# Design review of an antibody Fv against an archaeal ferredoxin

Target, an archaeal ferredoxin: MAKYKVEINPRENCISDMVCVSICPDVFEMSPEDNKSQIVEKYRADKANIAVGIVPEDLKSCVEDAAAACPVQIIHVTKAE

Starting Fv, heavy and light variable domains: VH: QVQLQESGPGLVKPSETLSLTCTVSGFSISNYLLHWVRQAPGKGLEWLGVITHNGETWYNTPFTSRLTISVDTSKNQFSLKLSSVTAADTAVYYCARSLFGYLDHWGQGTLVTVSS VL: EIVLTQSPDFQSVTPKEKVTITCRASQSVYKLLHWYQQKPDQSPKLLIKHASELVSGIPSRFSGSGSGTDFTLTINSLEAEDAATYYCQQHLNLRWTFGQGTKLEIK

The predicted pose of the binder on its target:
Amino acid sequence: MAKYKVEINPRENCISDMVCVSICPDVFEMSPEDNKSQIVEKYRADKANIAVGIVPEDLKSCVEDAAAACPVQIIHVTKAE
Amino acid sequence: QVQLQESGPGLVKPSETLSLTCTVSGFSISNYLLHWVRQAPGKGLEWLGVITHNGETWYNTPFTSRLTISVDTSKNQFSLKLSSVTAADTAVYYCARSLFGYLDHWGQGTLVTVSS
Amino acid sequence: EIVLTQSPDFQSVTPKEKVTITCRASQSVYKLLHWYQQKPDQSPKLLIKHASELVSGIPSRFSGSGSGTDFTLTINSLEAEDAATYYCQQHLNLRWTFGQGTKLEIK
């Protein structure tokens, strides 16, 4: 099964509008620290890196939808090796 | 207490520039998006635009050529300039803030009349 | 452009009745839809956020539901003070747009 890398970069540009969380709540959540989008711990490749996740193929479409709807274009989805 | 207050001239002549300032208190501008919304007499709410604390702006399409929103974080203020006004721009103008997409606090509004 | 269409435009209502107001989006806005109450000569007041989350301090007779394109605001037992104009609002695609409003009047 293919896996996909999801990256929030630059995360500081998040405008805190909850769009990605509303579209793909399985992958995105709002950080209680700064109210910016982060990857849920389940899908983080490195627990300490809140901006990068690896998701299975069945979540590909919802992370791509979140990326397309992001008003500041900070969500990047690429095929993982 | 969170407060937003509009100020500026209530009467503007046609073809001139409408200029308003919103002064905020009780919250940090850096944590919120800052909006201008207007309402013509007897009509619905019309979103004009929004600004971030860094000065990034997004405007409603009909206003892109006439509208400028700016922010001064050191004064806890943001402002609106609408150029080349006509009677169609007569409205109550509100400033408001948002976090998470909804406008949770609004100013009381100021009526601006465009008339000779 | 996402258009929000509210129904009805006007409704004359009797106190203690259940009132339902709808908002239909021209394309999916997920749950990114919010409801406001505006009384005459006042600024709008947020009632419901993200389709169904009641704002603190708003009476529990207000509720919201829906997702995607079809949303409903319900007032379970109308009070006289609920006579107002109600707006839905979405913010997808860098656009904060409002429905045209629904005015409730007391019979």
């Amino acid at each position: 099964m293919a896996k996909y890398k999801v990256e929030i970069n630059p995360r500081e540009n998040c405008i805190s509008d909850m769009v990605c969380v509303s579209i793909c709540p399985d992958v995105f959540e709002m950080s209680p620290e700064d109210n910016k989008s982060q990857i849920v711990e389940k899908y983080r490749a490195d627990k300490a890196n809140i901006a990068v996740g690896i998701v299975p193929e069945d979540l590909k479409s919802c992370v791509e939808d979140a990326a397309a709807a992001c008003p500041v274009q900070i969500i990047h989805v690429t095929k993982a090796e | 207490q969170v407060q937003l207050q509009e100020s500026g001239p209530g009467l503007v002549k046609p073809s001139e520039t409408l200029s308003l300032t919103c002064t905020v208190s009780g919250f940090s501008i850096s944590n919120y998006l800052l909006h201008w919304v207007r309402q013509a007499p007897g009509k619905g709410l019309e979103w004009l635009g929004v600004i971030t604390h860094n000065g990034e702006t997004w405007y409603n399409t009909p206003f892109t050529s006439r509208l400028t929103i700016s922010v001064d974080t050191s004064k806890n203020q943001f402002s609106l300039k609408l150029s080349s006004v006509t009677a169609a721009d007569t409205a109550v103008y509100y400033c408001a803030r948002s976090l998470f997409g909804y406008l949770d606090h609004w100013g009381q509004g100021t009526l601006v009349t465009v008339s000779s | 452009e996402i258009v929000l269409t509210q129904s009805p435009d006007f409704q004359s209502v009797t106190p203690k009745e259940k009132v339902t107001i709808t908002c239909r989006a021209s394309q999916s806005v997920y749950k990114l839809l919010h409801w406001y109450q505006q009384k005459p000569d006042q600024s709008p007041k947020l009632l419901i956020k993200h389709a169904s989350e009641l704002v603190s301090g708003i009476p529990s007779r207000f509720s919201g539901s829906g997702s995607g394109t079809d949303f409903t605001l319900t007032i379970n037992s109308l009070e006289a003070e609920d006579a107002a104009t109600y707006y839905c609002q979405q913010h997808l695609n860098l656009r904060w747009t409002f429905g045209q409003g629904t005015k409730l009047e007391i019979k």

The site centred on a target loop running from I15 to M18, the helical residues V19, S22 and I23 just beyond it, and a second loop carrying P71 and V72. It was largely hydrophobic, with polar groups at target S16, D17 and S22. Numbering is sequential along each chain and follows no antibody scheme.

In the starting design, heavy L33 and F100 met the first loop, as did light H50 at target M18 and light H91 at target D17. Light Y30, K31, L32 and L92 lined the helix, and light L94 rested on target P71. The structures and binding effects described here, however plausible, were computed rather than measured. Each mutant was built on and compared with the baseline, the best design up to that point.

## Light Y30→G

Light Y30, in CDR-L1, lay against target I23, and the mutation to glycine removed its side chain. This was predicted to diminish binding. The mutant could not be placed reliably on the target, so its contacts were unknown. Losing the ring's cover over target I23 was a plausible cause, though glycine may also have loosened the loop.

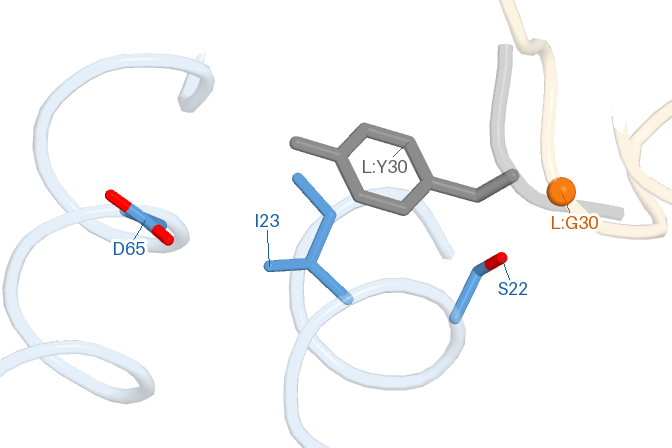
Light Y30→G beside target S22, I23 and D65, with the old side chain gray, the new residue orange and the target's residues blue. Only one of the repeated predictions is pictured each time, with dashes for its possible hydrogen bonds; the text counts only contacts that most of the models share.

## Heavy F100→A

Heavy F100, in CDR-H3, touched target S16, M18, M30 and N35, and its backbone hydrogen-bonded to that of S16. With alanine in its place, predicted binding diminished, and no dependable model of the complex emerged. Alanine can make the same backbone bond, but the ring probably supplied the packing that held the loop in position.

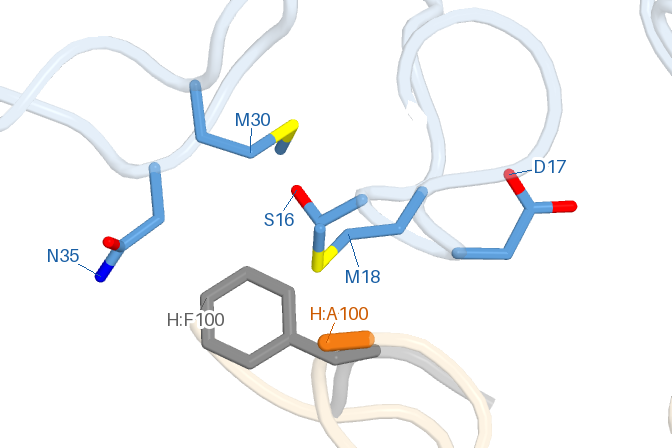
Heavy F100→A among target S16, D17, M18, M30 and N35.

## Light A51→S

Light A51, in CDR-L2, had no consistent contact with the target, and serine added a hydroxyl to it. Binding was predicted to stay about the same, so the mutation was not kept. The serine also stayed clear of the target, which presumably left the hydroxyl without a partner across the interface.

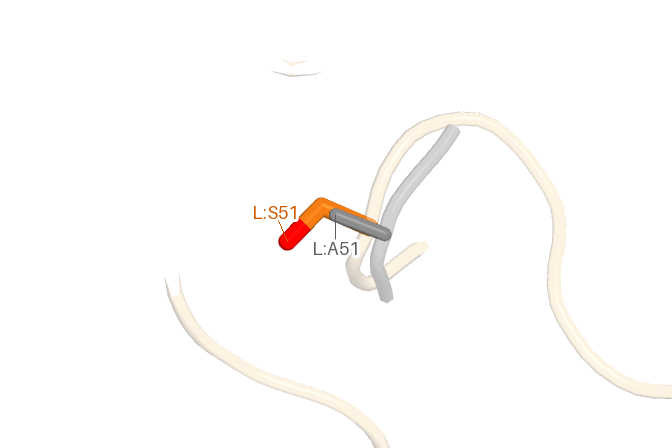
Light A51→S, with no target residue near enough to be drawn.

## Light H91→N

Light H91, in CDR-L3, pressed against target D17 and hydrogen-bonded to its backbone. Replacing it with asparagine was predicted to boost binding greatly, and this mutant became the baseline.

Asparagine kept the hydrogen bond without pressing on target D17. Nearby, light L94 gained contact with target I15, while light L92 lost contact with target V19. The histidine ring may have been too bulky here, so that a smaller polar residue let CDR-L3 settle more comfortably.

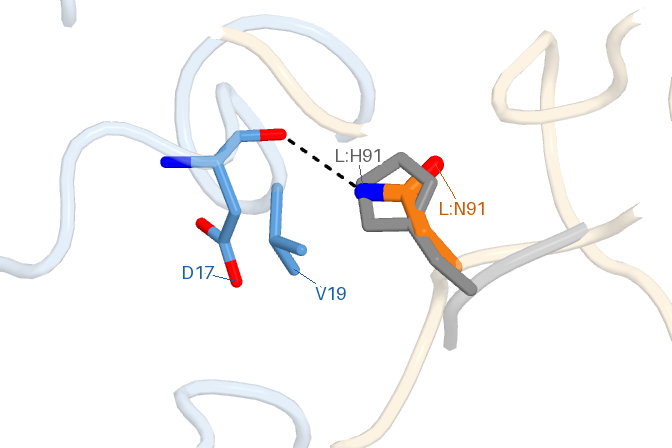
Light H91→N next to target D17 and V19.

## Light L94→Y

Light L94, in CDR-L3, now touched target I15 and P71. Tyrosine at this position was predicted to diminish binding, and leucine stayed.

The tyrosine kept contact with target P71 but not I15, and hydrogen-bonded to target Q73 and the backbones of C70 and P71. Heavy F100 gained packing against target S16, as did light Y30 against target S22. The added contacts did not explain the loss, although the cost of fitting a larger ring and stripping water from its hydroxyl may have outweighed them.

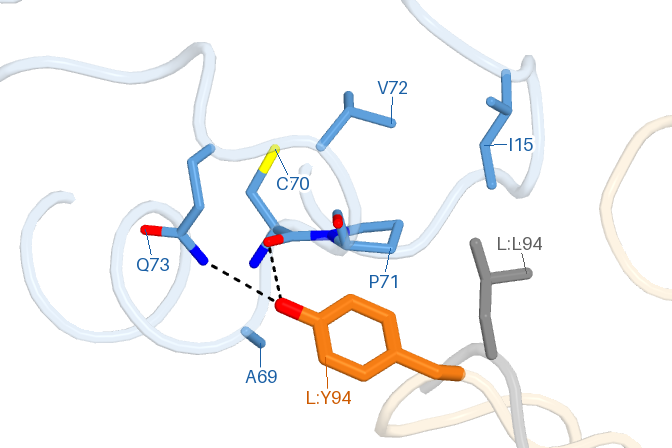
Light L94→Y with target I15 and the stretch from A69 to Q73.

## Light N91→S

Light N91 held a hydrogen bond to the backbone of target D17 and was shortened to serine. The mutation boosted predicted binding and was carried forward.

Serine only grazed target V19. The bond to target D17 disappeared, as did one from the backbone of light K31 to target S22. These losses could not account for an improvement, but they suggested that a compact side chain mattered more at light 91 than a hydrogen bond did.

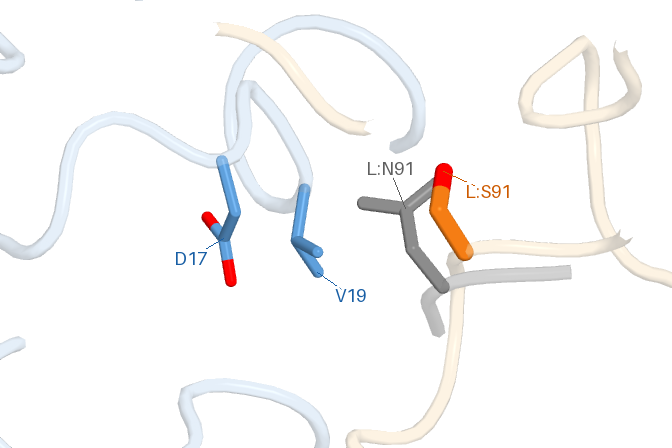
Light N91→S beside target D17 and V19.

## Heavy E56→Q and light L94→Y

Heavy E56, in CDR-H2, brushed target V72, and light L94 rested on target P71 in this baseline. Changing them to glutamine and tyrosine was predicted to diminish binding sharply.

The glutamine kept the same faint contact. The tyrosine spread across target I15, D17 and P71 and hydrogen-bonded to D17. Partly burying that acidic residue could have been costly, but this mutant alone could not separate the two mutations.

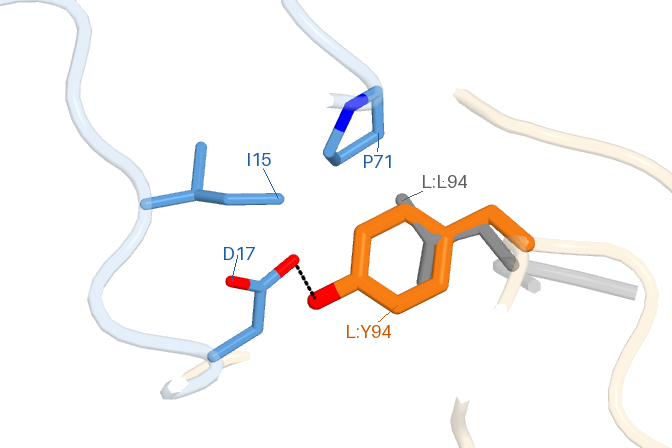
Light L94→Y with target I15, D17 and P71.

## Heavy E56→Q and heavy T57→A

Heavy E56, at the fringe of target V72, again became glutamine, while its neighbour T57, which had no lasting target contact, became alanine. The pair was predicted to diminish binding greatly.

Heavy Q56 still skimmed target V72 and heavy A57 stayed off the target, so the contacts offered no explanation. Threonine favours extended backbone shapes and may have supported CDR-H2, but the lost charge could also have mattered.

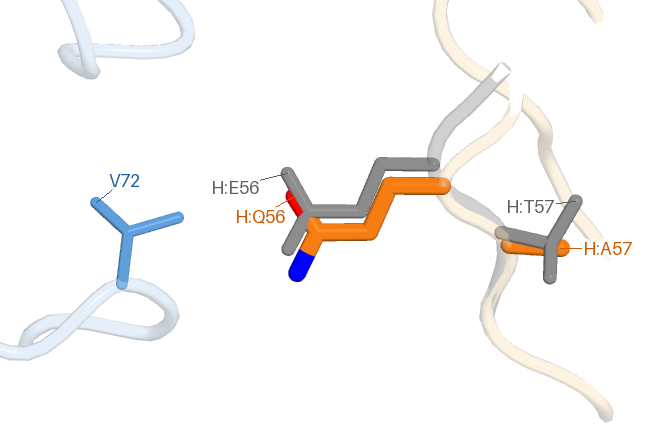
Heavy E56→Q and T57→A near target V72.

## Heavy L33→N

Heavy L33, in CDR-H1, made hydrophobic contact with target I15. Asparagine, similar in size but polar, left predicted binding essentially unchanged and was not adopted.

It hydrogen-bonded to the backbone of target I15. Heavy T52 and H53 gained contact with that isoleucine, and heavy H53 also bonded to the backbone of target C14. These new interactions seemed roughly to repay the loss of the leucine.

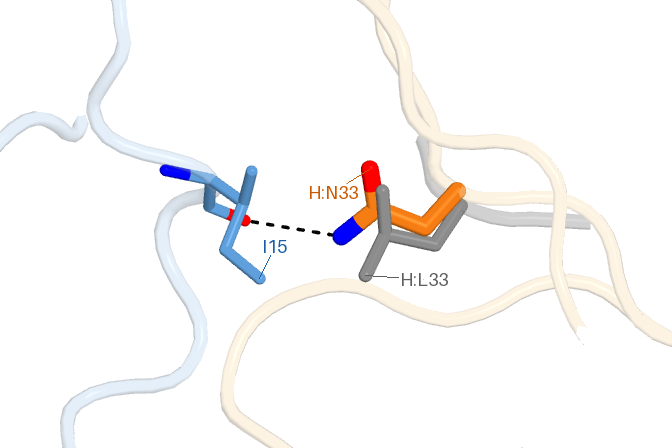
Heavy L33→N beside target I15.

## Heavy L33→I and light Y30→V

Heavy L33 lay on target I15 and light Y30 on target I23, and both were exchanged for beta-branched hydrophobic residues. Predicted binding diminished steeply, and the mutant's position on the target was uncertain.

Valine may have lacked the reach of the tyrosine ring, in keeping with the earlier glycine result. Isoleucine's different shape could also have disturbed the fit at target I15, and the two effects were not separated.

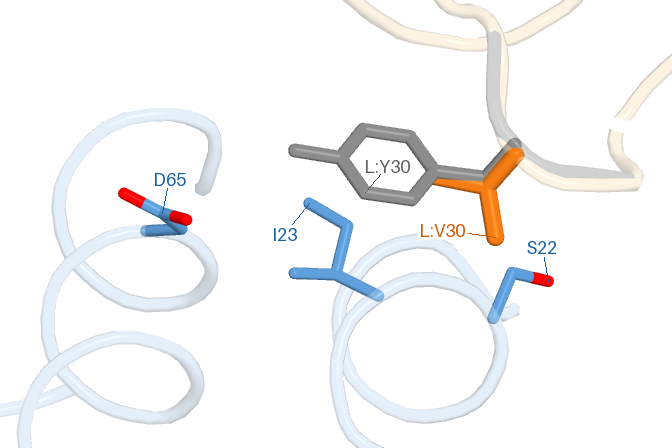
Light Y30→V, laid onto the earlier design's pose, with target S22, I23 and D65.

## Light Y30→S and light L32→I

These CDR-L1 residues both faced the target helix, light Y30 at target I23 and light L32 at target V19 and S22. Serine and isoleucine together were predicted to diminish binding severely.

No trustworthy arrangement of the complex was found. Serine removed a broad surface and isoleucine moved a branch closer to the backbone, so either or both may have spoiled the loop's fit along the helix.

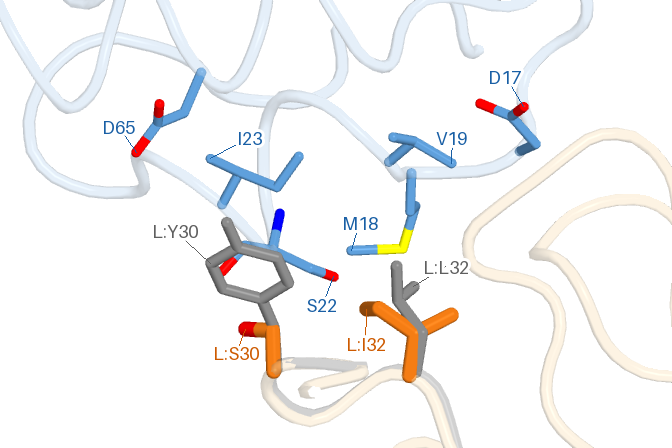
Light Y30→S and L32→I, overlaid on the earlier design's pose, with target D17, M18, V19, S22, I23 and D65.

## Heavy W58→R and light L32→F

Heavy W58, in CDR-H2, covered target V72 and became arginine. Light L32, against target V19 and S22, became phenylalanine. Binding was predicted to diminish greatly, and again the complex could not be modelled with confidence.

Arginine put a charge where an aromatic ring had met a valine, while phenylalanine may have crowded the helix. Neither mutation was tested alone.

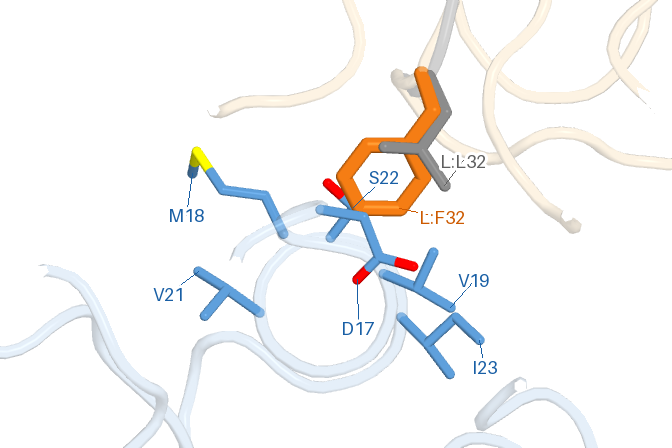
Light L32→F, laid onto the earlier design's pose, with target D17, M18, V19, V21, S22 and I23.

## Light L94→Y on the light S91 baseline

Light L94, in contact with target P71, was changed to tyrosine with no accompanying mutation. This was predicted to diminish binding, though less than when it was paired with heavy E56→Q.

The ring again met target I15, D17 and P71 and bonded to D17, while heavy W58 gained contact with target I15 and P71. Tyrosine thus appeared unfavourable in itself, perhaps through its bulk or its buried hydroxyl. The comparison also implied that heavy E56→Q had deepened the earlier loss.

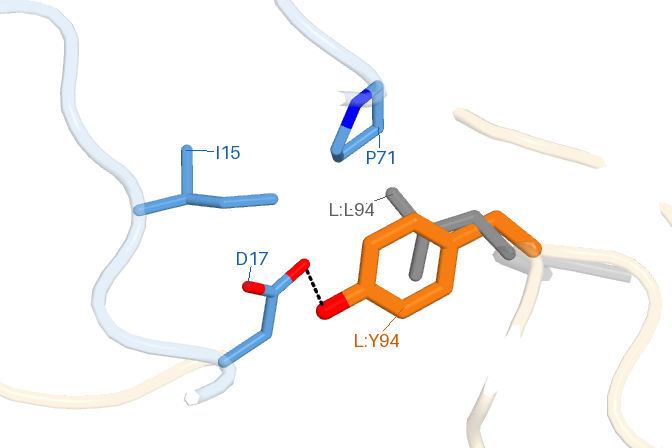
Light L94→Y against target I15, D17 and P71.

## Heavy H53→D and heavy E56→Q

In CDR-H2, heavy H53 had no persistent target contact and heavy E56 only brushed target V72. Aspartate and glutamine at these positions were predicted to boost binding, and both entered the baseline.

Neither residue's own contacts changed, but heavy W58 now reached target I15. The pair moved a negative charge along the loop, which may have adjusted its shape or its electrostatic fit to this acidic target. Neither mutation could be credited alone, and the earlier losses in mutants carrying heavy Q56 suggested that its value depended on context.

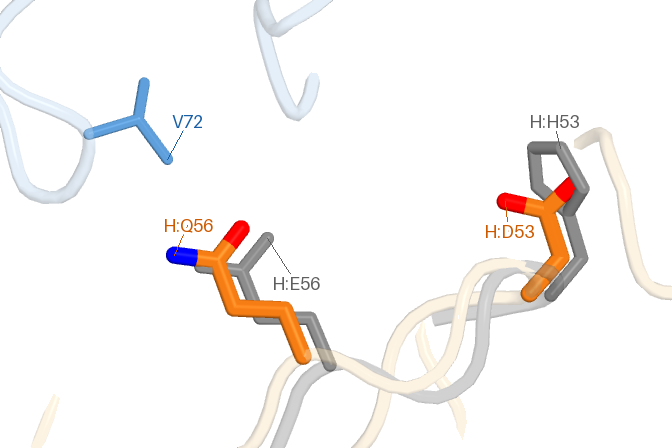
Heavy H53→D and E56→Q near target V72.

## Light L92→V

Light L92, in CDR-L3, leaned on target I23 in this baseline. Shortening it to valine was predicted to diminish binding. The valine lost that contact and made only glancing ones with target V19 and A69, so leucine's extra length was probably needed to pack against the helix.

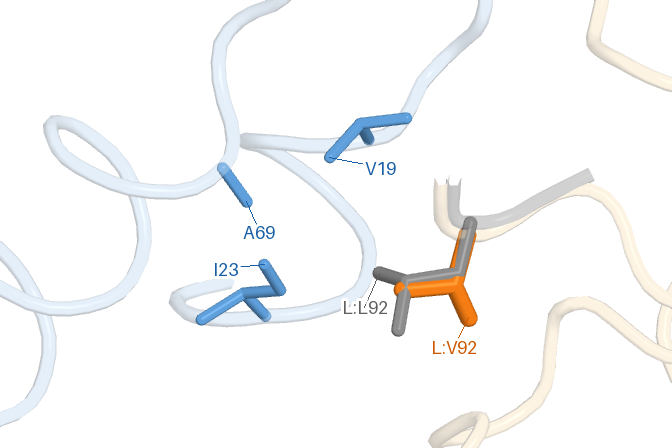
Light L92→V with target V19, I23 and A69.

## Light L94→Y on the heavy D53 and Q56 baseline

Light L94 still sat on target P71 when tyrosine was introduced into the baseline with the altered CDR-H2. Here it was predicted to diminish binding sharply.

Tyrosine once more touched target I15, D17 and P71 and hydrogen-bonded to D17. It had now fared worse in every background despite its extra bonds, which pointed to a preference for a smaller, nonpolar side chain.

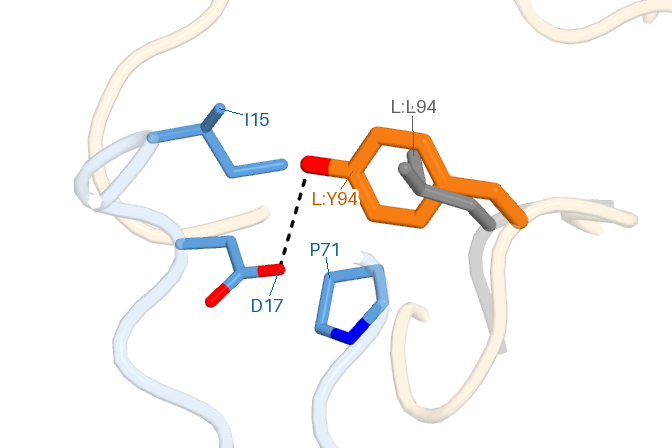
Light L94→Y alongside target I15, D17 and P71.

## Light S91→N

Light S91, in slight contact with target V19, was returned to asparagine. Predicted binding held about level, and serine stayed.

The hydrogen bond to the backbone of target D17 came back, along with the one from light K31 to target S22. However, heavy W58 lost its packing against target I15, and heavy F100 its packing against target S16. The gains and losses apparently cancelled, so serine's advantage over asparagine did not extend to this background.

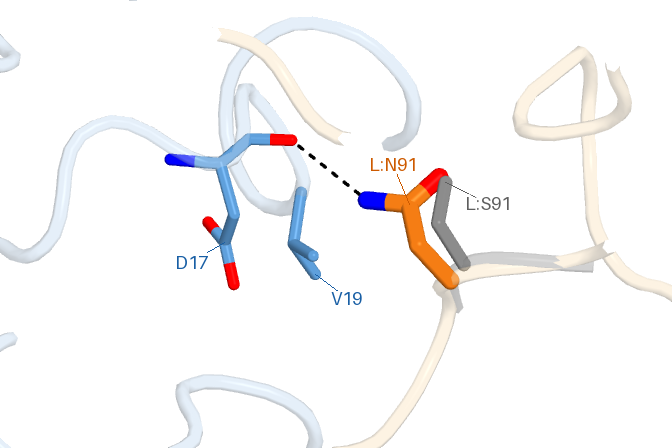
Light S91→N next to target D17 and V19.

## The final design: heavy H53→D, heavy E56→Q and light H91→S

The best design overall was: VH: QVQLQESGPGLVKPSETLSLTCTVSGFSISNYLLHWVRQAPGKGLEWLGVITDNGQTWYNTPFTSRLTISVDTSKNQFSLKLSSVTAADTAVYYCARSLFGYLDHWGQGTLVTVSS VL: EIVLTQSPDFQSVTPKEKVTITCRASQSVYKLLHWYQQKPDQSPKLLIKHASELVSGIPSRFSGSGSGTDFTLTINSLEAEDAATYYCQQSLNLRWTFGQGTKLEIK

Together, its three mutations were predicted to boost binding greatly over the start, and its interface was modelled with confidence. None of the three made substantial contact with the target, so their benefit was probably indirect.

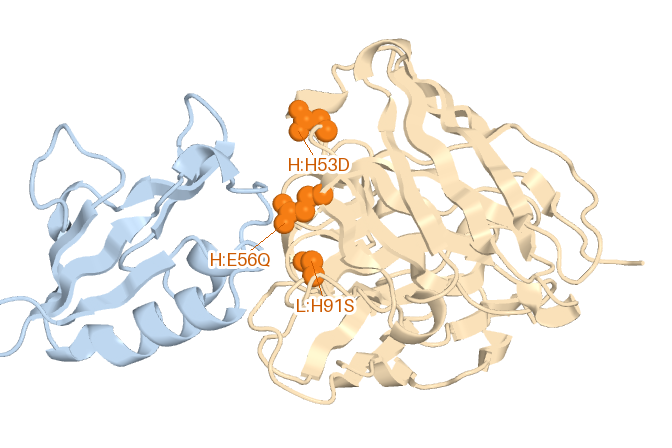
The whole final complex, with the target pale blue, the binder pale orange and the side chains that differ from the start as orange spheres.

## What this target wanted from a binder

The predictions favoured aromatic and aliphatic cover over the site's hydrophobic residues. Heavy F100 lay against target S16, M18 and N35 and bonded to the S16 backbone, while heavy W58 spanned target I15 and V72. Along the helix, light Y30 and L92 met target I23, and light L32 met target V19 and S22. Light L94 covered target P71, and light H50, which was never varied, touched target M18.

Single mutations supported keeping the rings at heavy 100 and light 30 and the leucines at light 92 and 94. The case for heavy W58 and light L32 rested on their contacts and on double mutants. Light 91 did best with a small polar residue, serine or asparagine, and heavy 33 accepted either leucine or asparagine against target I15. Heavy D53 and Q56 were supported only as a pair.

The predictions argued against trimming the large contact residues, restoring histidine at light 91 or placing tyrosine at light 94. Extra hydrogen bonds were a poor guide to predicted binding at this site, where the size and shape of each side chain appeared to matter more.